User: My target is a predicted nucleotidyltransferase from Sporomusaceae, possibly a single domain of it.

Target sequence: MAGQPAKRVGVNEVRGKILPLCQERPTIAAVFLFGSYGTCYQTQFSDIDLGVLFFPDGIPNLRGEMGLAGAFSSALGRDDVDLVIMNKAPLPLRYRIVAEGEILYEKDYVYTSDFLAATYKYFLDYNIDYRMFMAEYSRSLKEAYKVNG

Starting minibinder: MKKAYELAKSYVELFKELSENGIPIPPSIIELFKNRILLEVPEEFKEEVDYKLTKVMEPFSEDSEEEYNEEDFEELKEFLLSN

How does this design sit on the target?

Advisor: It uses two helices and their connecting loop. In the binder's first helix, Leu14, Glu17, Leu18 and Asn21 cover a target patch formed by Ala117, Tyr120, Lys121 and Leu124. From the loop, Ile23 meets target Tyr95, Phe123 and Leu124, and Pro26 rests on target Ala99. The second helix lays Ile29, Leu32, Phe33, Asn35, Arg36 and Leu39 across target residues including Val98, Tyr109, Ser113 and Leu116. All structures and binding changes here are computed predictions, not observations.

User: What does R36M+L39I do to the binder?

Advisor: Computed binding goes down sharply. Arg36 originally lies against target Tyr109, Val110 and Ser113, with Leu39 also on Tyr109, but the mutant cannot be placed reliably. This end of the helix may be an anchor, though either substitution could be responsible.

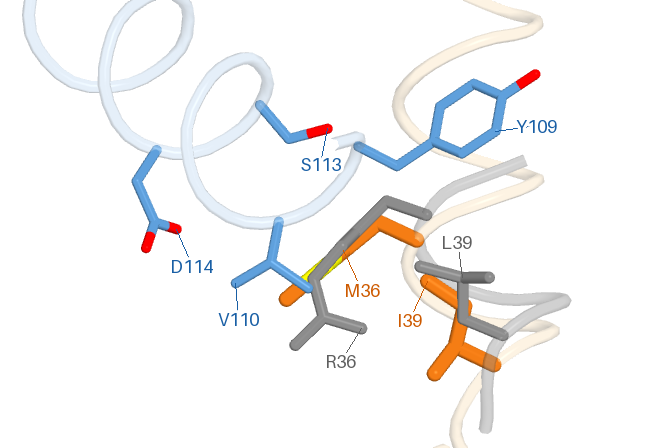
R36M+L39I near target Tyr109, Val110 and Ser113, with old side chains gray, new ones orange and target residues blue. Dashes in these pictures mark polar contacts in a single prediction; a bond that most other predictions lack is treated as absent in the text.

User: And F33P+N35Q?

Advisor: This mutant is far less likely to bind, by the model, and has no dependable pose. Phe33 normally covers target Ser113, Leu116 and Ala117, while Asn35 hydrogen-bonds to target Tyr109. Proline removes the ring and may distort the helix, and the longer glutamine may misplace the bond.

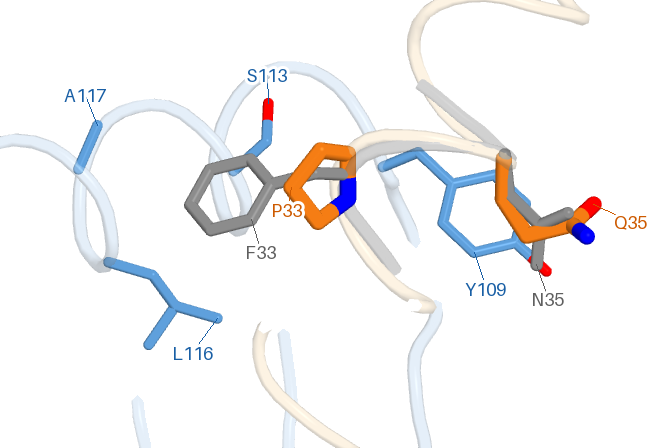
F33P+N35Q overlaid on the earlier pose, beside target Tyr109, Leu116 and Ala117.

User: How about I29L+R36I?

Advisor: The modelled interaction gets much weaker. Ile29 normally touches target Val98 and Tyr120, but no trustworthy pose shows what leucine does there. Arg36 is again replaced, which hints at its importance without isolating it.

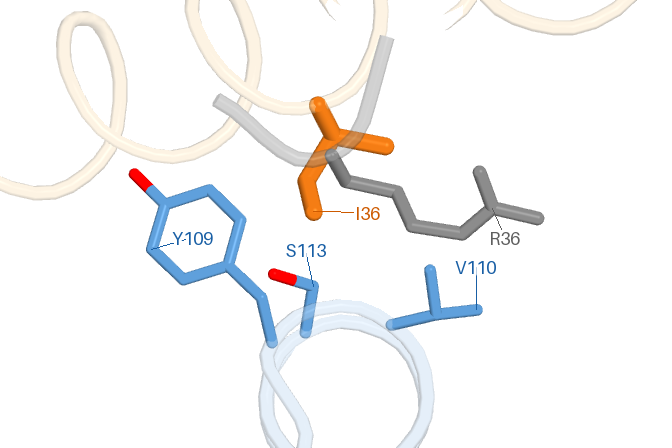
R36I beside target Tyr109, Val110 and Ser113.

User: What happens with I23M+L32N?

Advisor: Computed binding is about level, so the start remains the running best. Met23 keeps isoleucine's partners. Asn32 still touches target Leu116, adds Ile103, and hydrogen-bonds to Glu106 and Ser113, while binder Arg36 leaves target Tyr109. The new bonds may only repay the cost of taking an amide out of water.

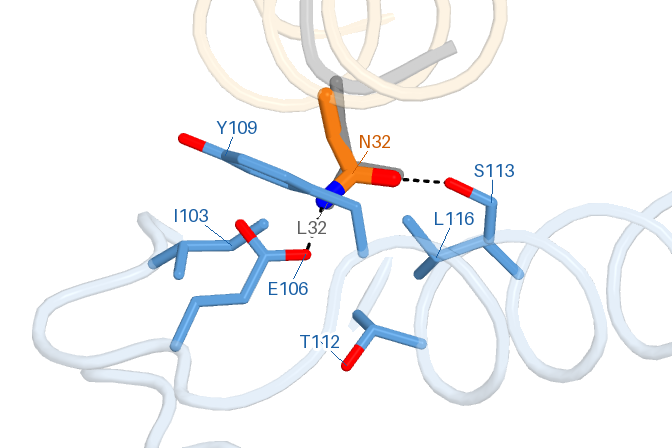
L32N among target Ile103, Glu106, Ser113 and Leu116.

User: And I29V alone?

Advisor: It is predicted to boost binding and becomes the running best. The smaller valine trades target Val98 and Tyr120 for Leu116. Binder Ser28 now meets target Ile103 and hydrogen-bonds to its backbone, although Asn21 loses a hydrogen bond to target Arg131. Trimming the side chain may let the second helix settle more snugly.

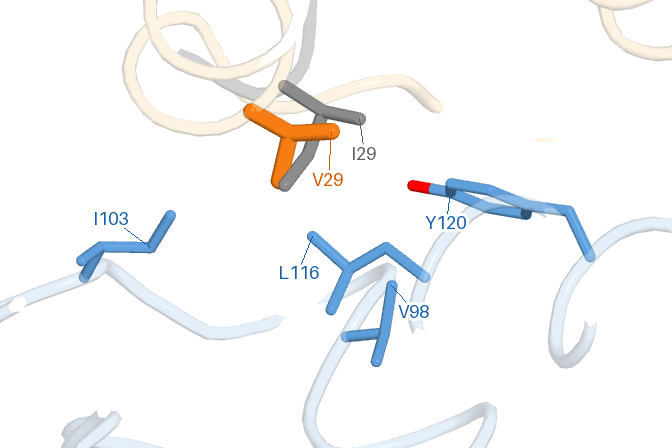
I29V with target Val98, Leu116 and Tyr120.

User: What about Y11S+S28Y?

Advisor: Computed binding goes up, and both substitutions join the running best. Tyr11 only grazes target Ser113, and Ser11 makes no lasting contact. Tyr28 spreads over the target's Phe32, Glu102 and Ile103, hydrogen-bonding to the backbone of Val98 instead of Ile103. That broader contact plausibly explains the gain, but the two substitutions are not separated here.

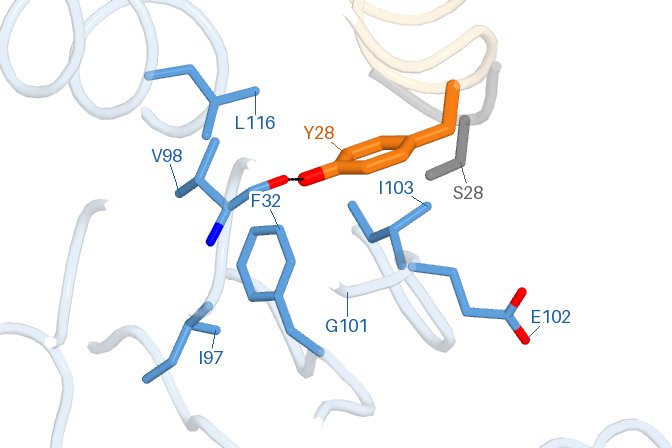
S28Y with target Phe32, Val98, Glu102 and Ile103.

User: How does E17Y fare?

Advisor: The modelled interaction gets weaker. Tyrosine touches target Leu124 just as glutamate does, but binder Leu18 loses that residue and Ile23 loses target Phe123. The ring may disturb its neighbours' fit.

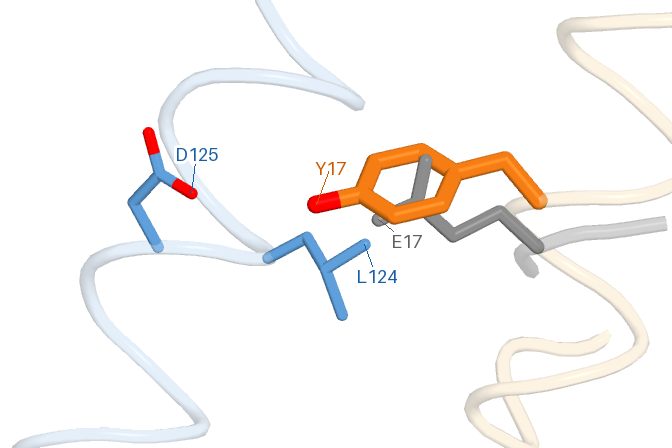
E17Y beside target Leu124 and Asp125.

User: And Y28S+R36L?

Advisor: The pair is predicted to diminish binding greatly. Ser28 returns to bonding with target Ile103, giving up the target's Phe32, Glu102 and Val98. Leu36 keeps target Tyr109 and Val110 but misses Ser113, and binder Phe33 loses target Ala117. Extra contacts from binder Leu32 apparently cannot compensate.

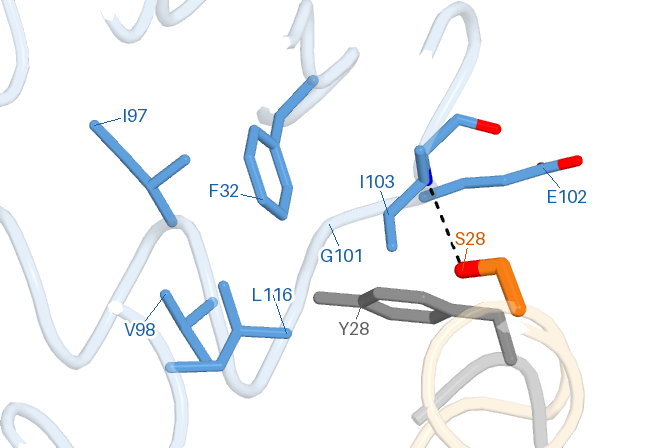
Y28S near target Phe32, Glu102 and Ile103.

User: What does I23G do?

Advisor: Computed binding goes down. In the running best, Ile23 nestles among target Tyr95, Tyr120, Phe123 and Leu124, whereas glycine holds none of them. It probably leaves this hydrophobic patch uncovered and may loosen the loop.

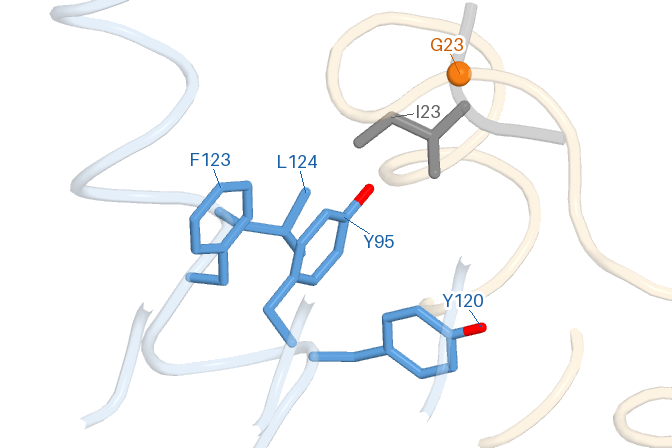
I23G with target Tyr95, Tyr120, Phe123 and Leu124.

User: And N21I?

Advisor: By the model, this mutant is much less likely to bind. Either side chain touches target Leu124. Binder Ile23 loses that residue, and Leu14 shifts from target Lys121 to Tyr120, but these small changes do not explain so large a drop.

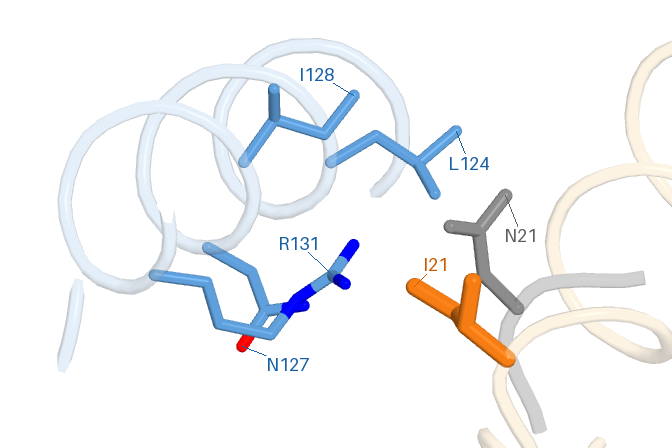
N21I near target Leu124, Ile128 and Arg131.

User: What about L14I+I25M?

Advisor: The modelled interaction becomes far weaker. Ile14 retains target Lys121 but loses Ala117, while Met25 leans on target Tyr120, which Ile25 only brushes. Isoleucine branches close to the backbone and may fit this helix poorly, though the loop substitution could also contribute.

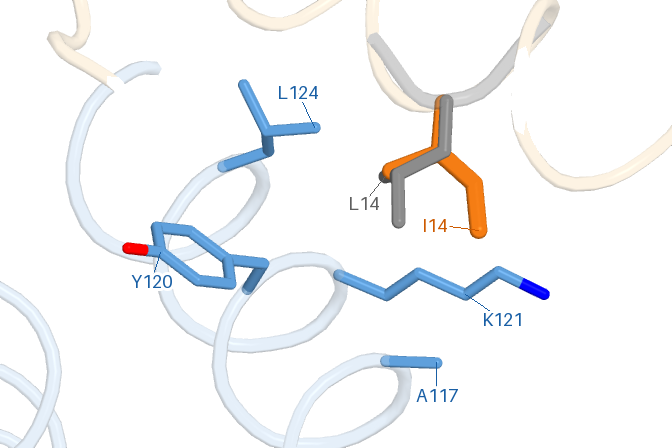
L14I beside target Ala117, Tyr120 and Lys121.

User: How does F33Y+L39K turn out?

Advisor: Computed binding goes down steeply. Tyr33 hydrogen-bonds to the target backbone at Ser113 and Ala117, but gives up phenylalanine's nonpolar contact with Leu116 and Ala117. Lys39 abandons target Tyr109 and scarcely reaches Val110. Both put polar groups where hydrophobic contact seems preferred.

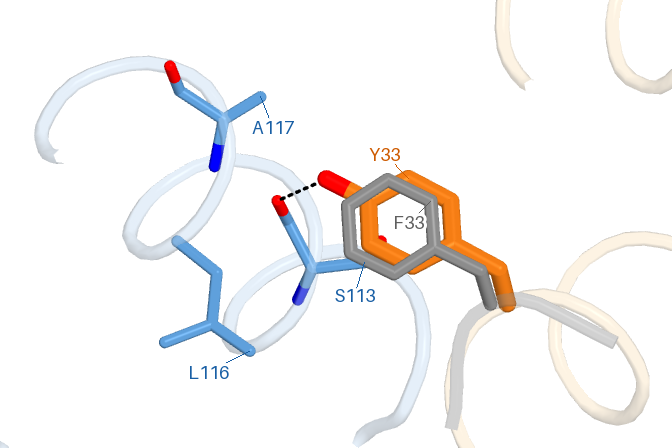
F33Y with target Ser113, Leu116 and Ala117.

User: And Y28K?

Advisor: It is predicted to diminish binding severely. Lysine leaves tyrosine's site by target Phe32, Glu102 and Ile103, touching Glu100 and bonding to the backbone of Ala99 and Gly101 instead. As a lone substitution, it suggests that the ring's fit is worth more than these replacement bonds.

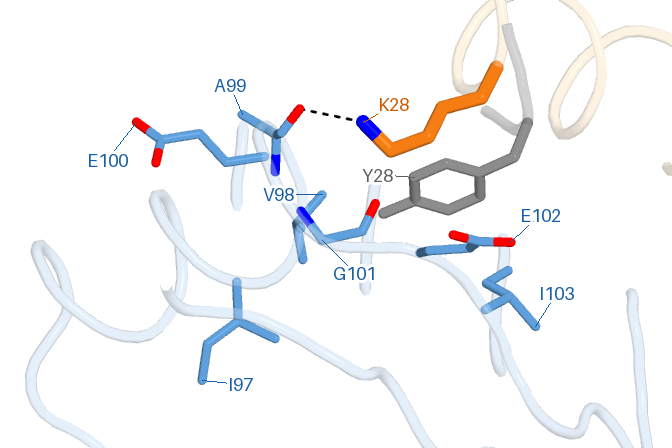
Y28K near target Ala99, Glu100 and Gly101.

User: What happens with I23M+L32I?

Advisor: The modelled interaction gets stronger, making this the running best. Met23 holds target Tyr95, Phe123 and Leu124 but lets go of Tyr120. Ile32 keeps leucine's contacts with target Thr112, Ser113 and Leu116 and adds Glu106 and Tyr109. That wider coverage could explain the gain, although neither substitution appears alone.

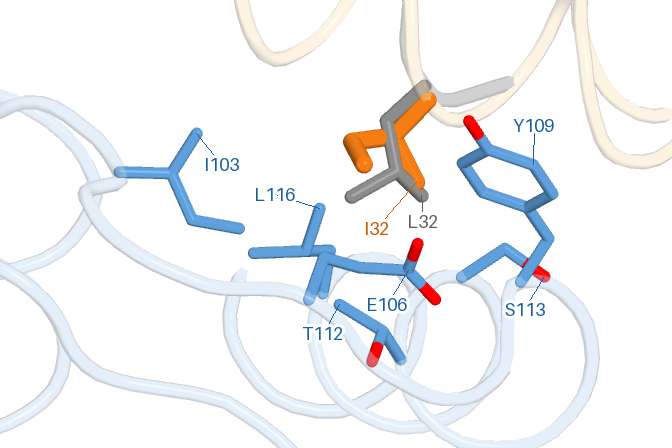
L32I among target Glu106, Tyr109, Thr112 and Leu116.

User: And Y28S+V29I?

Advisor: Computed binding goes down. Ile29 adds target Val98 to valine's contacts with Leu116 and Tyr120, but Ser28 merely skims target Ile103. The extra bulk at 29 apparently cannot make up for the missing ring.

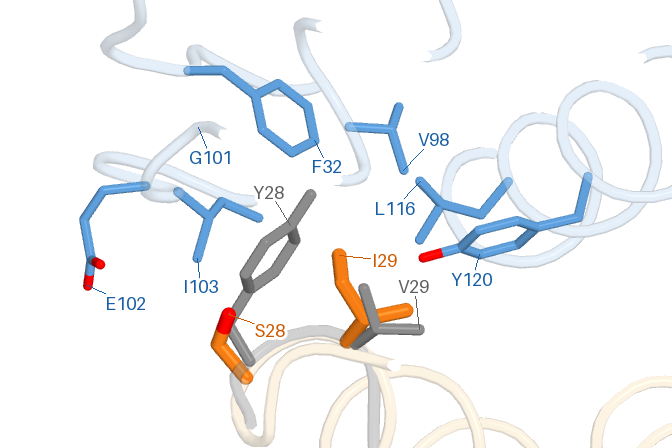
Y28S+V29I with target Phe32, Val98, Ile103 and Tyr120.

User: What about L18W?

Advisor: Predicted binding is essentially unchanged, so the running best keeps leucine. Tryptophan stays on target Tyr120 and swaps Leu124 for Ala117. The binder's loop gains contact with target Tyr120, while Leu14 loses target Ala117 and Lys121, so gains and losses may cancel.

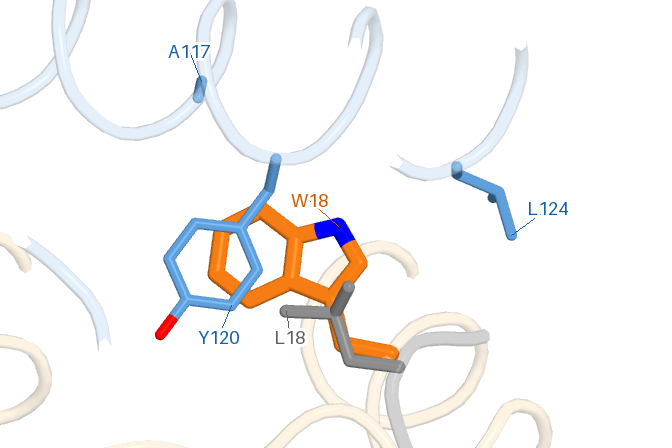
L18W beside target Ala117, Tyr120 and Leu124.

User: How does E17Q+Y28K do?

Advisor: The model makes it far less likely to bind. Gln17 preserves the contact with target Leu124, but Lys28 again moves to the backbone of target Ala99 and Gly101, and Asn35 loses its hydrogen bond to target Tyr109. Given the result for Y28K alone, lysine is the likely cause.

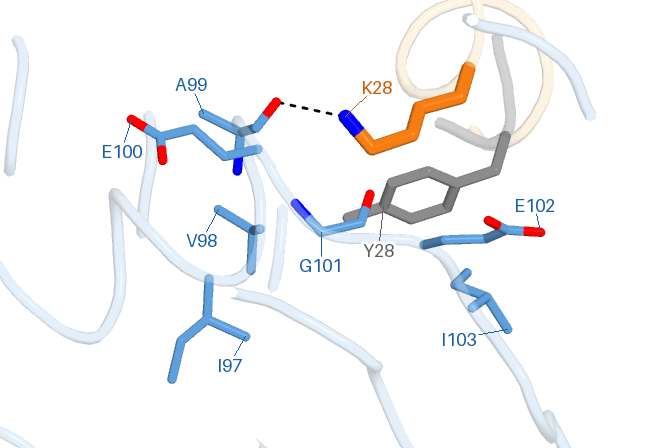
Y28K with target Ala99, Gly101 and Ile103.

User: And E17W+F33T?

Advisor: Computed binding goes far down, and no reliable placement emerges. Threonine is probably too small to replace Phe33 against target Ser113, Leu116 and Ala117, while tryptophan may crowd Glu17's site by target Leu124. Their effects cannot be separated.

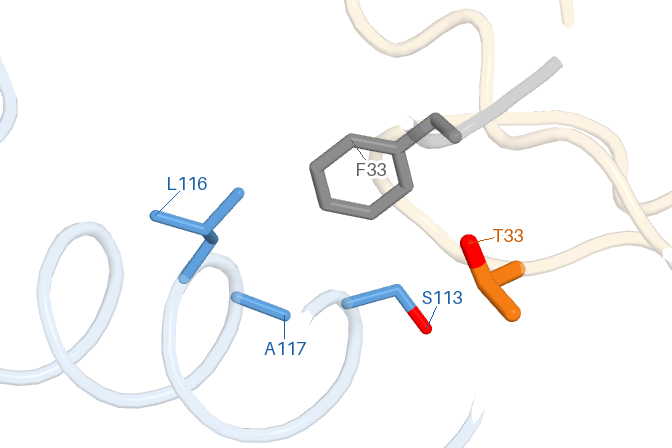
F33T overlaid on the earlier pose, near target Ser113, Leu116 and Ala117.

User: What does V29D+L39Q do?

Advisor: The modelled interaction gets much weaker. Asp29 keeps target Leu116 and Tyr120, even hydrogen-bonding to the latter, and Gln39 still touches target Tyr109. However, binder Tyr28 loses the target's Phe32 and its bond to Val98. Placing a charge in valine's hydrophobic site is probably costly, and glutamine may cover Tyr109 less well than leucine.

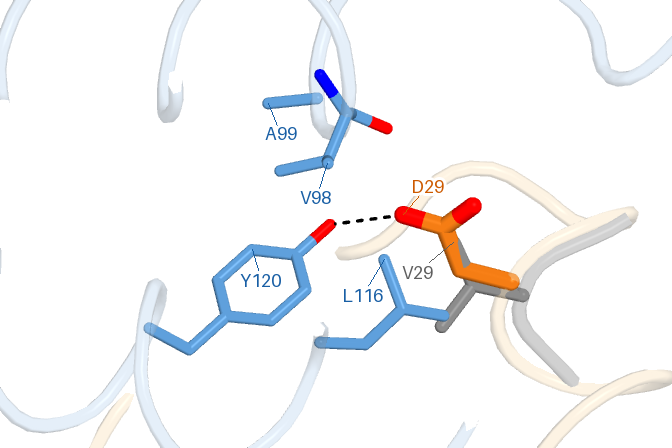
V29D among target Val98, Leu116 and Tyr120.

User: Which design is best overall?

Advisor: It carries Y11S+I23M+S28Y+I29V+L32I, has a confidently modelled interface, and is predicted to bind far better than the start.

Final sequence: MKKAYELAKSSVELFKELSENGMPIPPYVIEIFKNRILLEVPEEFKEEVDYKLTKVMEPFSEDSEEEYNEEDFEELKEFLLSN

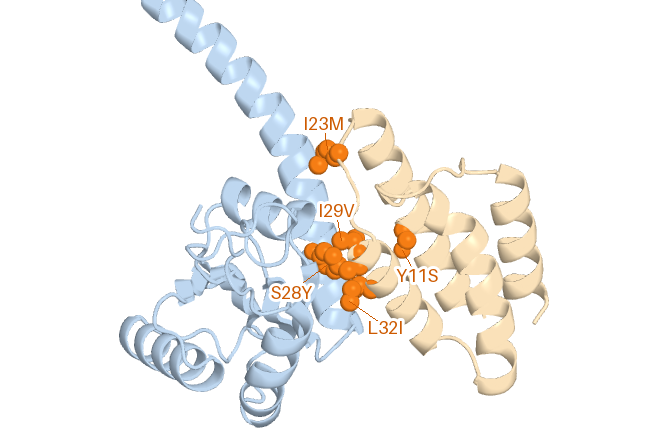
The final complex, with the target pale blue, the binder pale orange and side chains that differ from the start as orange spheres.

User: What does this target want from a binder?

Advisor: The predictions favor a closely fitted, mostly hydrophobic surface. The clearest preferences are tyrosine at 28, reaching target Phe32 and the Val98 backbone, compact valine at 29, and isoleucine or methionine at 23 against target Tyr95, Phe123 and Leu124. Beside target Leu124, polar Glu17 and Asn21 fare better than tyrosine and isoleucine, respectively.

Paired substitutions support, less directly, Leu14 and Phe33 over target Ala117, and Ile32, Asn35, Arg36 and Leu39 around target Tyr109. Position 18 accepts leucine or tryptophan.

The predictions argue against glycine at 23 and lysine or serine at 28, and probably against a charge at 29 or proline and polar groups at 33. Extra hydrogen bonds do not reliably raise computed binding, especially when they displace nonpolar contact.